User: The target is a DUF3592 domain-containing protein from Acidobacteriota, and the binder is an 86-residue minibinder.

Target sequence: MGIFDRLFKAQKPVDSRRERLLAIGRITDGVIIELKKGENSDIVAVYHYTLNGVEFESAEVLTEAQKNAGISYAPGSSVAIRYDPKNQVNSIIE

Starting design: DEKEKISEELMEEFMKLVQEAAKEAKKKGGKFRITIIPNDDLSFAEQARLMYENIKEQIPEFFDGKERKEFLKKFEEIIKELEKAQ

How does this design sit on the target?

Reply: Structures and binding changes here are all computed predictions, not lab measurements. The binder's strand, F32 to I36, pairs with the target's strand through backbone hydrogen bonds to E55 and E57. Binder K31 and R33 form salt bridges with target E55.

Alongside, the binder's first helix rests M11, M15 and V18 against target N87, F56 and V54, respectively. Its second helix meets target N87 and V89, and the loop after the strand reaches target R17. Each candidate is compared with the baseline, the best design so far.

User: Does I34K push the binder's affinity up or down?

Reply: Down, and sharply, in the prediction. Binder I34 sits mid-strand, with its side chain against target V54 and F56 and its backbone bonded to target E55 and E57. With lysine, no reliable bound structure emerges. The likely cost is placing a charge against a hydrophobic patch.

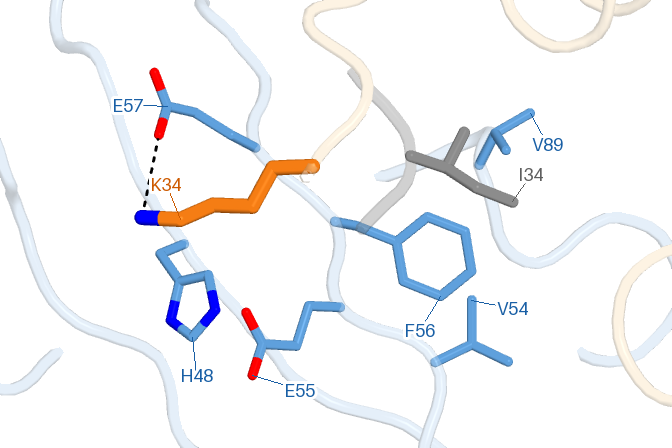
Binder I34K near target V54, F56 and V89, with the old side chain gray, the new one orange and target residues blue. The close-ups each come from a single predicted structure, whose polar contacts are dashed; the text counts only contacts that most of the models share.

User: Tell me what I34H/P38K does to affinity for the target.

Reply: It greatly lowers predicted affinity. A polar ring replaces the binder's hydrophobic I34, and a positive charge replaces loop residue P38, which lies against the target's positive R17. Either could be harmful, but the substitutions come together and the resulting pose is uncertain.

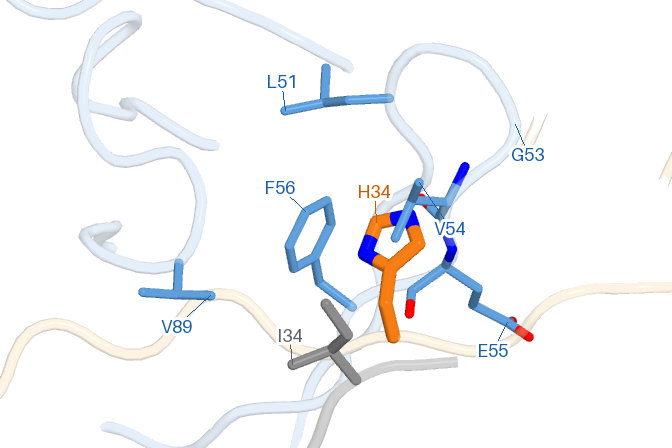
Binder I34H, laid onto the earlier design's pose, near target V54, F56 and V89.

User: If the baseline acquires N39S/Q47K, which direction does binding move?

Reply: Downward, by the prediction. Binder loop position 39 has no lasting contact with the target either way. Q47, in the second helix, hydrogen bonds to target N87, which lysine only grazes. Losing that bond may contribute, though an effect of N39S on the loop cannot be excluded.

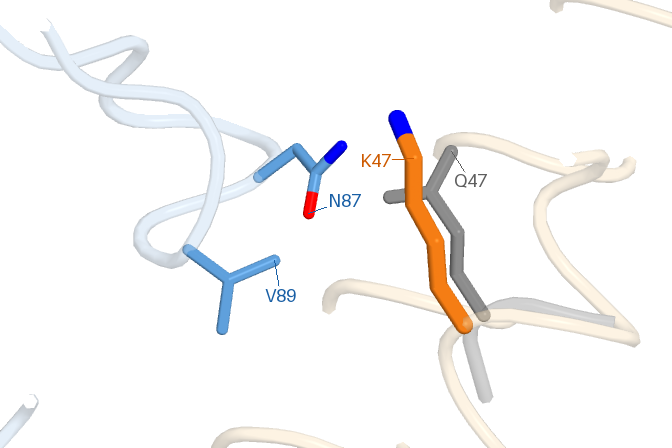
Binder Q47K beside target N87 and V89.

User: True or false: with A22E, the binder no longer binds as well as the baseline.

Reply: True, it is predicted to bind far less well. A22, in the binder's first helix, just brushes target G53 and V54, and the glutamate version cannot be placed with confidence. There is probably too little room here for a longer, charged side chain.

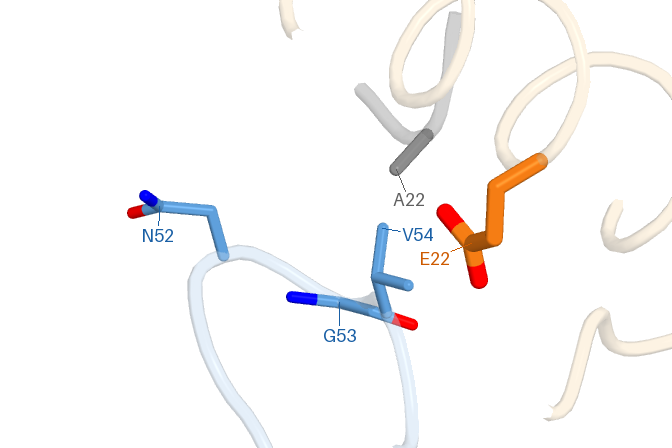
Binder A22E beside target N52, G53 and V54.

User: What's the binding outcome of D41L?

Reply: No meaningful shift is predicted. Neither residue at this binder loop position holds on to the target. Elsewhere, gains and losses may offset each other: binder D40 gains a salt bridge with target R17, for example, while binder T35 and Q47 lose their hydrogen bonds. The starting design remains the baseline.

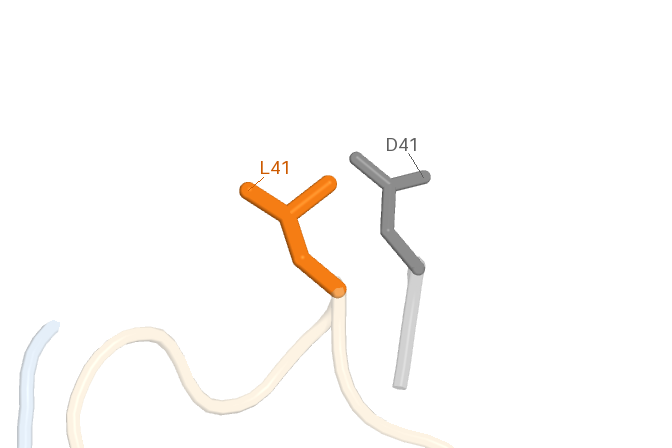
Binder D41L, with the old binder laid onto the new pose and no target residue close enough to draw.

User: I'd like your opinion on whether E8A/Q47K pushes affinity up or down.

Reply: Down, as modelled. The pair removes the binder's E8, a first-helix acid lightly touching target K86, and its Q47, which bonds to target N87. No dependable pose results. Q47K now appears in two weaker candidates, which makes it suspect, but neither isolates it.

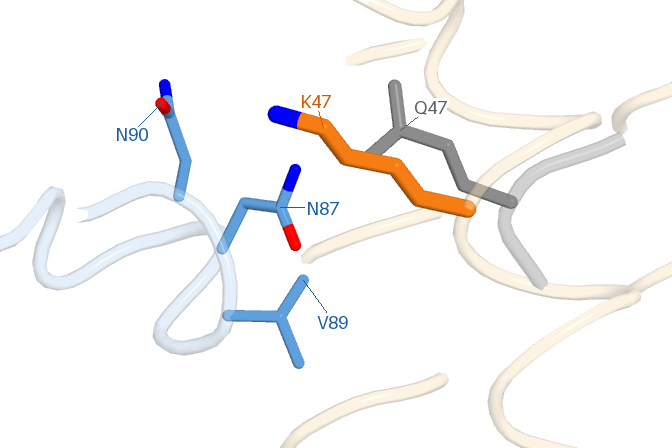
Binder Q47K near target N87, V89 and N90.

User: What does M11Y/T35H do to affinity?

Reply: It leaves predicted affinity about unchanged. In the binder's first helix, Y11 hydrogen bonds to target N87, where methionine simply packs. On the strand, H35 still lies against target E57 but lacks threonine's hydrogen bond. The substitutions could be individually harmless or could cancel out, and neither is kept.

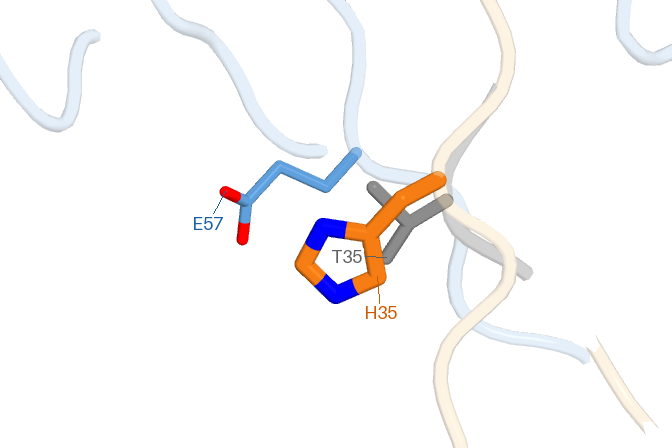
Binder T35H beside target E57.

User: Suppose the baseline acquires E12G. Which way does binding move?

Reply: Upward, the prediction says, so E12G joins the baseline. Binder E12, in the first helix, only skims target K86, and glycine makes no stable contact. However, binder E8 now forms a salt bridge with that lysine, while binder Q19 and K31 settle against target V54 and E55. The benefit seems indirect, perhaps from letting the helix seat differently.

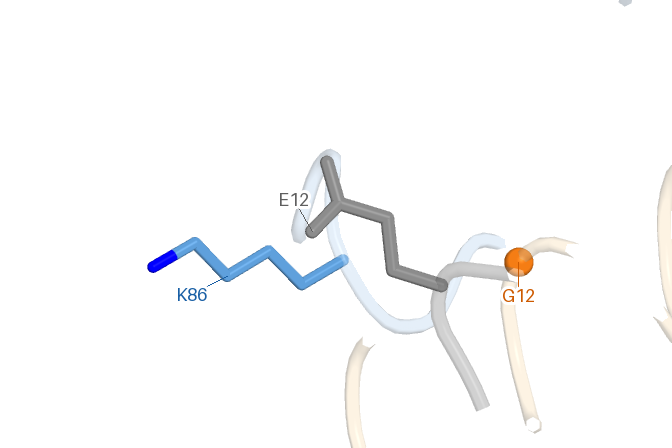
Binder E12G near target K86.

User: True or false: R33K leaves the binder weaker than this baseline.

Reply: True, its computed binding is weaker. On the binder's strand, R33 forms a salt bridge with target E55, whereas lysine pairs with target E57. Nearby, binder T35 loses its hydrogen bond to E57, and both T35 and I37 lose contact with target F4. The charge is conserved, so this rearrangement may be what costs the present baseline.

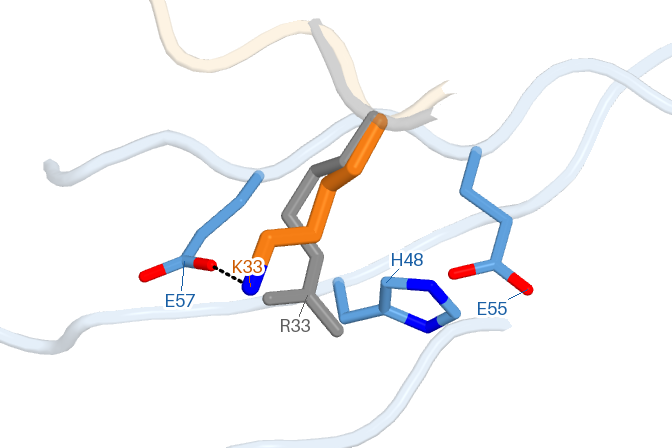
Binder R33K with target H48, E55 and E57.

User: What's the outcome for binding of T35V/I36L?

Reply: A predicted reduction. Both positions lie on the binder's strand. L36 preserves isoleucine's backbone bonds to target E57 and S58 and its packing against target V89. V35 lacks the hydroxyl that bonds to target E57, and it also loses touch with target F4. That points toward T35V without proving it responsible.

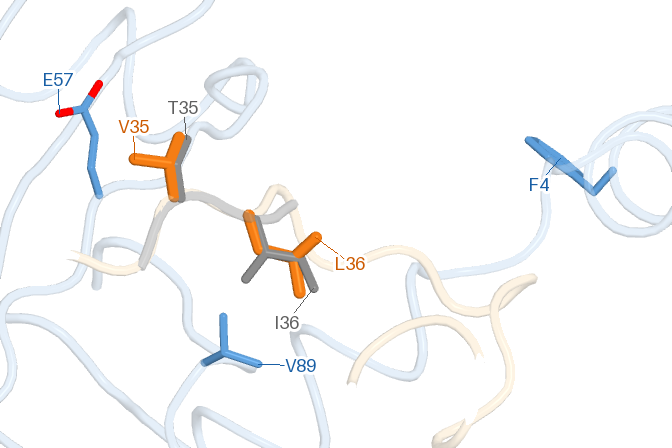
Binder T35V/I36L with target F4, E57 and V89.

User: Would you say A22G/I36L pushes affinity up or down?

Reply: Up, according to the prediction, and both substitutions are carried forward. Binder L36 again keeps the same contacts, while G22 lightly touches target N52, G53 and V54. Binder F32 gains a backbone hydrogen bond to target G53, extending the strand pairing, and binder M15 reaches target Q88. Binder E8 loses its salt bridge and Q19 its packing. Removing alanine's methyl may let the target's loop come closer, but the credit belongs to the pair.

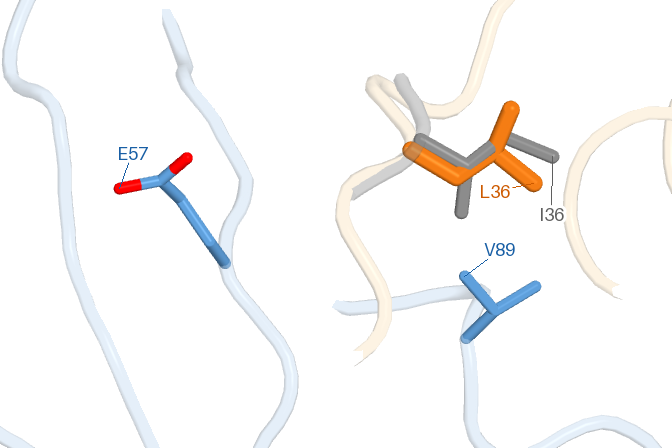
Binder I36L beside target E57 and V89.

User: Tell me what Q19M does to affinity.

Reply: It raises predicted affinity, and M19 enters the baseline. Q19, in the binder's first helix, makes only glancing contacts at this stage. Methionine nestles against target L51, V54, F56 and Q88. A flexible, nonpolar side chain probably suits this largely hydrophobic patch better than an amide, which is costly to take out of water.

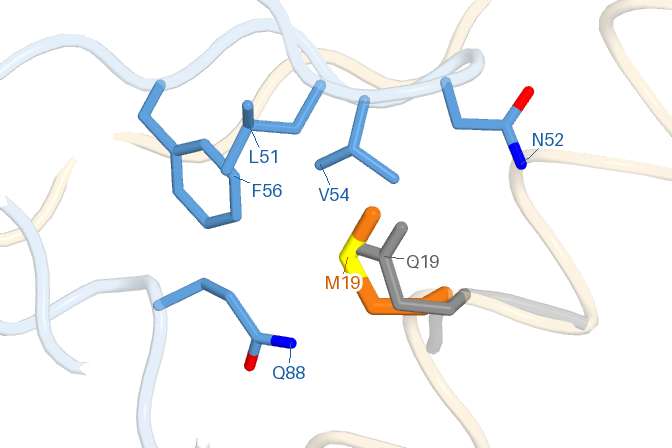
Binder Q19M among target L51, N52, V54, F56 and Q88.

User: If M11D is added, where does binding go?

Reply: Downward, as computed. M11, in the binder's first helix, leans on target N87, while the shorter aspartate makes no persistent contact. Tyrosine, tolerated in M11Y/T35H, also reaches that asparagine, so reach may matter more than methionine itself. The added charge could hurt as well.

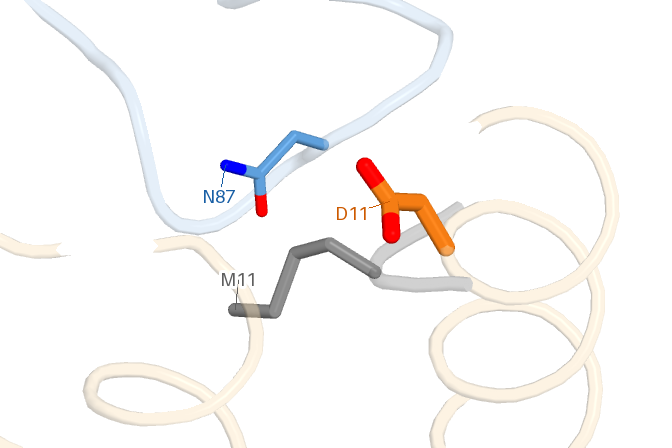
Binder M11D near target N87.

User: True or false: with M19A/T35V, binding falls short of the baseline.

Reply: True, and by a large predicted margin. Binder A19 merely grazes target N52 and V54, giving up methionine's fit against the hydrophobic patch. Binder V35 again loses the hydrogen bond to target E57. Both losses plausibly matter, though their shares cannot be separated.

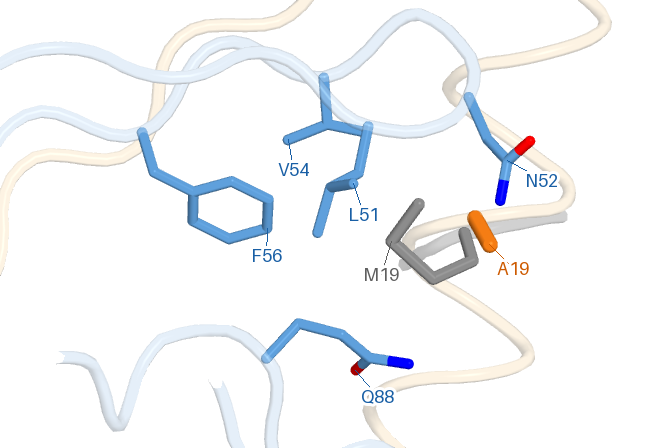
Binder M19A facing target L51, N52, V54, F56 and Q88.

User: What's the binding outcome of R33K on the current baseline?

Reply: No meaningful shift is predicted, so arginine stays. Binder K33 gives up the salt bridge and scarcely meets target E55, but this time the neighboring contacts survive. That may explain the difference from the earlier R33K candidate: a substitution's effect can depend on the design around it.

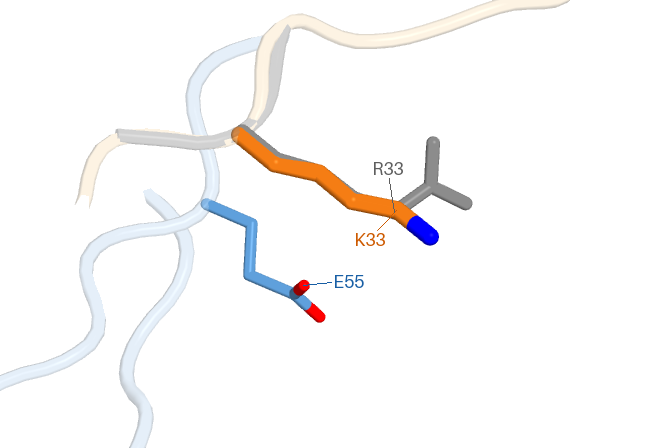
Binder R33K beside target E55.

User: In your view, does R33K/P38V move affinity up or down?

Reply: Neither direction, it seems from the prediction. Binder K33 rests against target E55 without a salt bridge. In the binder's loop, V38 trades proline's contact with target R17 for target V89 and N90. This looks like an even exchange, and the baseline stands.

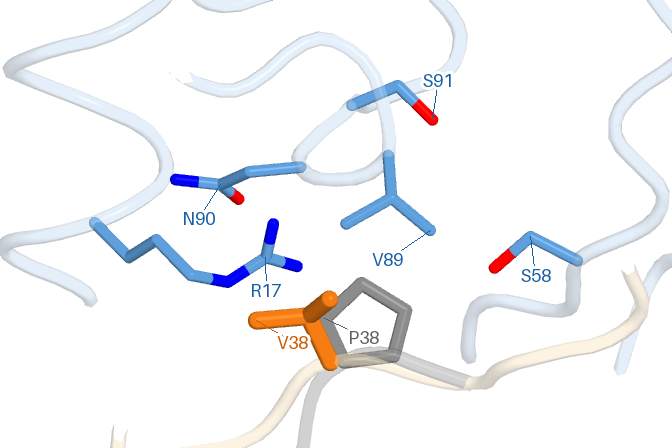
Binder P38V near target R17, V89 and N90.

User: Tell me how I34R affects affinity.

Reply: It lowers the modelled affinity. Binder R34 lies along target E55, F56 and E57, but loses isoleucine's contact with target V54 and its backbone bonds. The strand pairing shifts, with binder I37 replacing L36 as the backbone partner of target E57. As with lysine, a charged side chain appears ill-suited to this hydrophobic site.

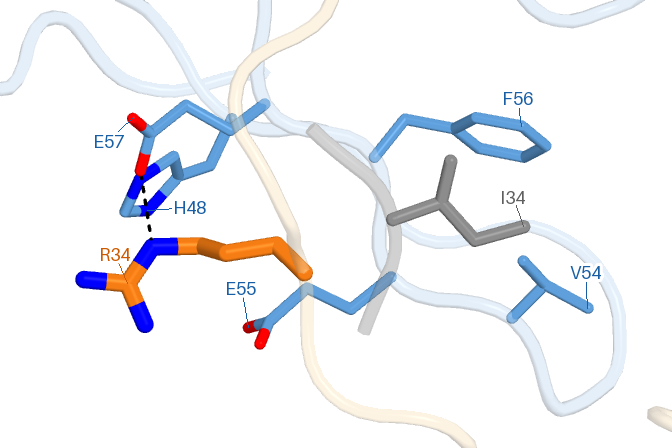
Binder I34R with target V54, E55, F56 and E57.

User: With M15Y/L36R added to the baseline, which direction does binding take?

Reply: Steeply downward, in the prediction. In the binder's first helix, Y15 keeps methionine's packing partners and adds hydrogen bonds to target N87 and the backbone of V89. On the strand, R36 brings its positive charge close to target R17, and binder I37 loses contact with target A59. Repulsion is a plausible cause, although the bulkier tyrosine is not cleared.

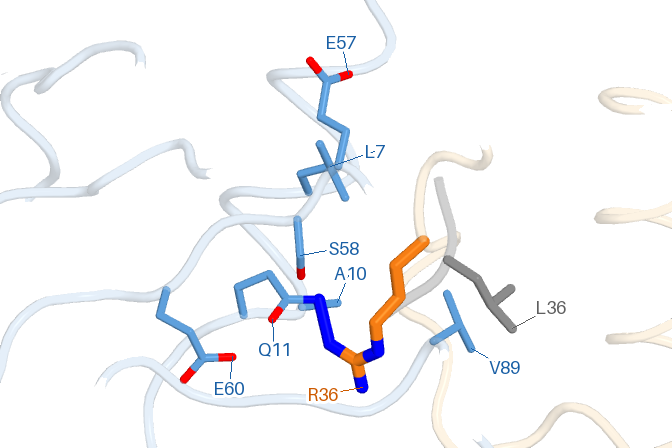
Binder L36R, with the old binder laid onto the new pose, near target E57, S58 and V89.

User: Which design comes out best overall?

Reply: The one carrying E12G/Q19M/A22G/I36L. It is predicted to bind far better than the starting design, with a confidently modelled interface.

Final design: DEKEKISEELMGEFMKLVMEAGKEAKKKGGKFRITLIPNDDLSFAEQARLMYENIKEQIPEFFDGKERKEFLKKFEEIIKELEKAQ

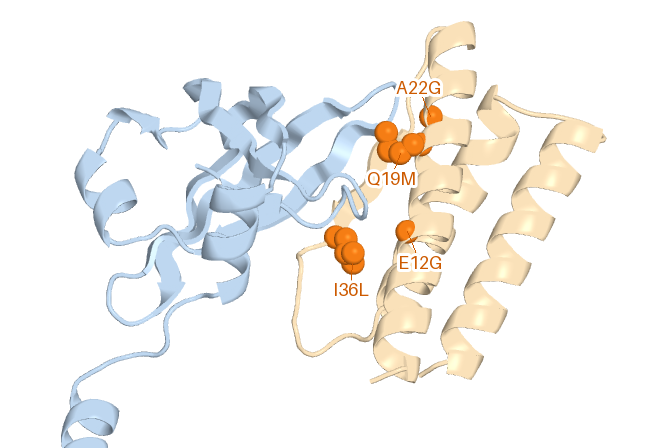
The whole final complex, with the target pale blue, the binder pale orange and the side chains that differ from the start as orange spheres.

User: What does this target want from a binder?

Reply: The predictions favor a binder strand, positions 32 to 36, that pairs with the target from G53 to S58, backed by hydrophobic packing. That means isoleucine at binder position 34 against target V54 and F56, and leucine or isoleucine at 36 against target V89. Threonine seems preferable to valine at 35, where it can bond to target E57.

On the binder's first helix, they favor nonpolar M15, V18 and M19 over the target's L51, V54 and F56 patch, with the clearest evidence for M19. Binder position 11 seems to need enough length to reach target N87, position 22 does best kept tiny, and glycine beats glutamate at 12. Binder K31 and R33 complement target E55, with arginine the safer choice at 33, while loop positions 38 and 41 appear to tolerate the hydrophobic replacements tried.

The predictions disfavor lysine or arginine at binder position 34 and acids at 11 or 22. On the less certain evidence of paired substitutions, they also argue against trimming position 19 to alanine, placing lysine at 47, or putting a positive charge at 36 or 38, near the target's R17.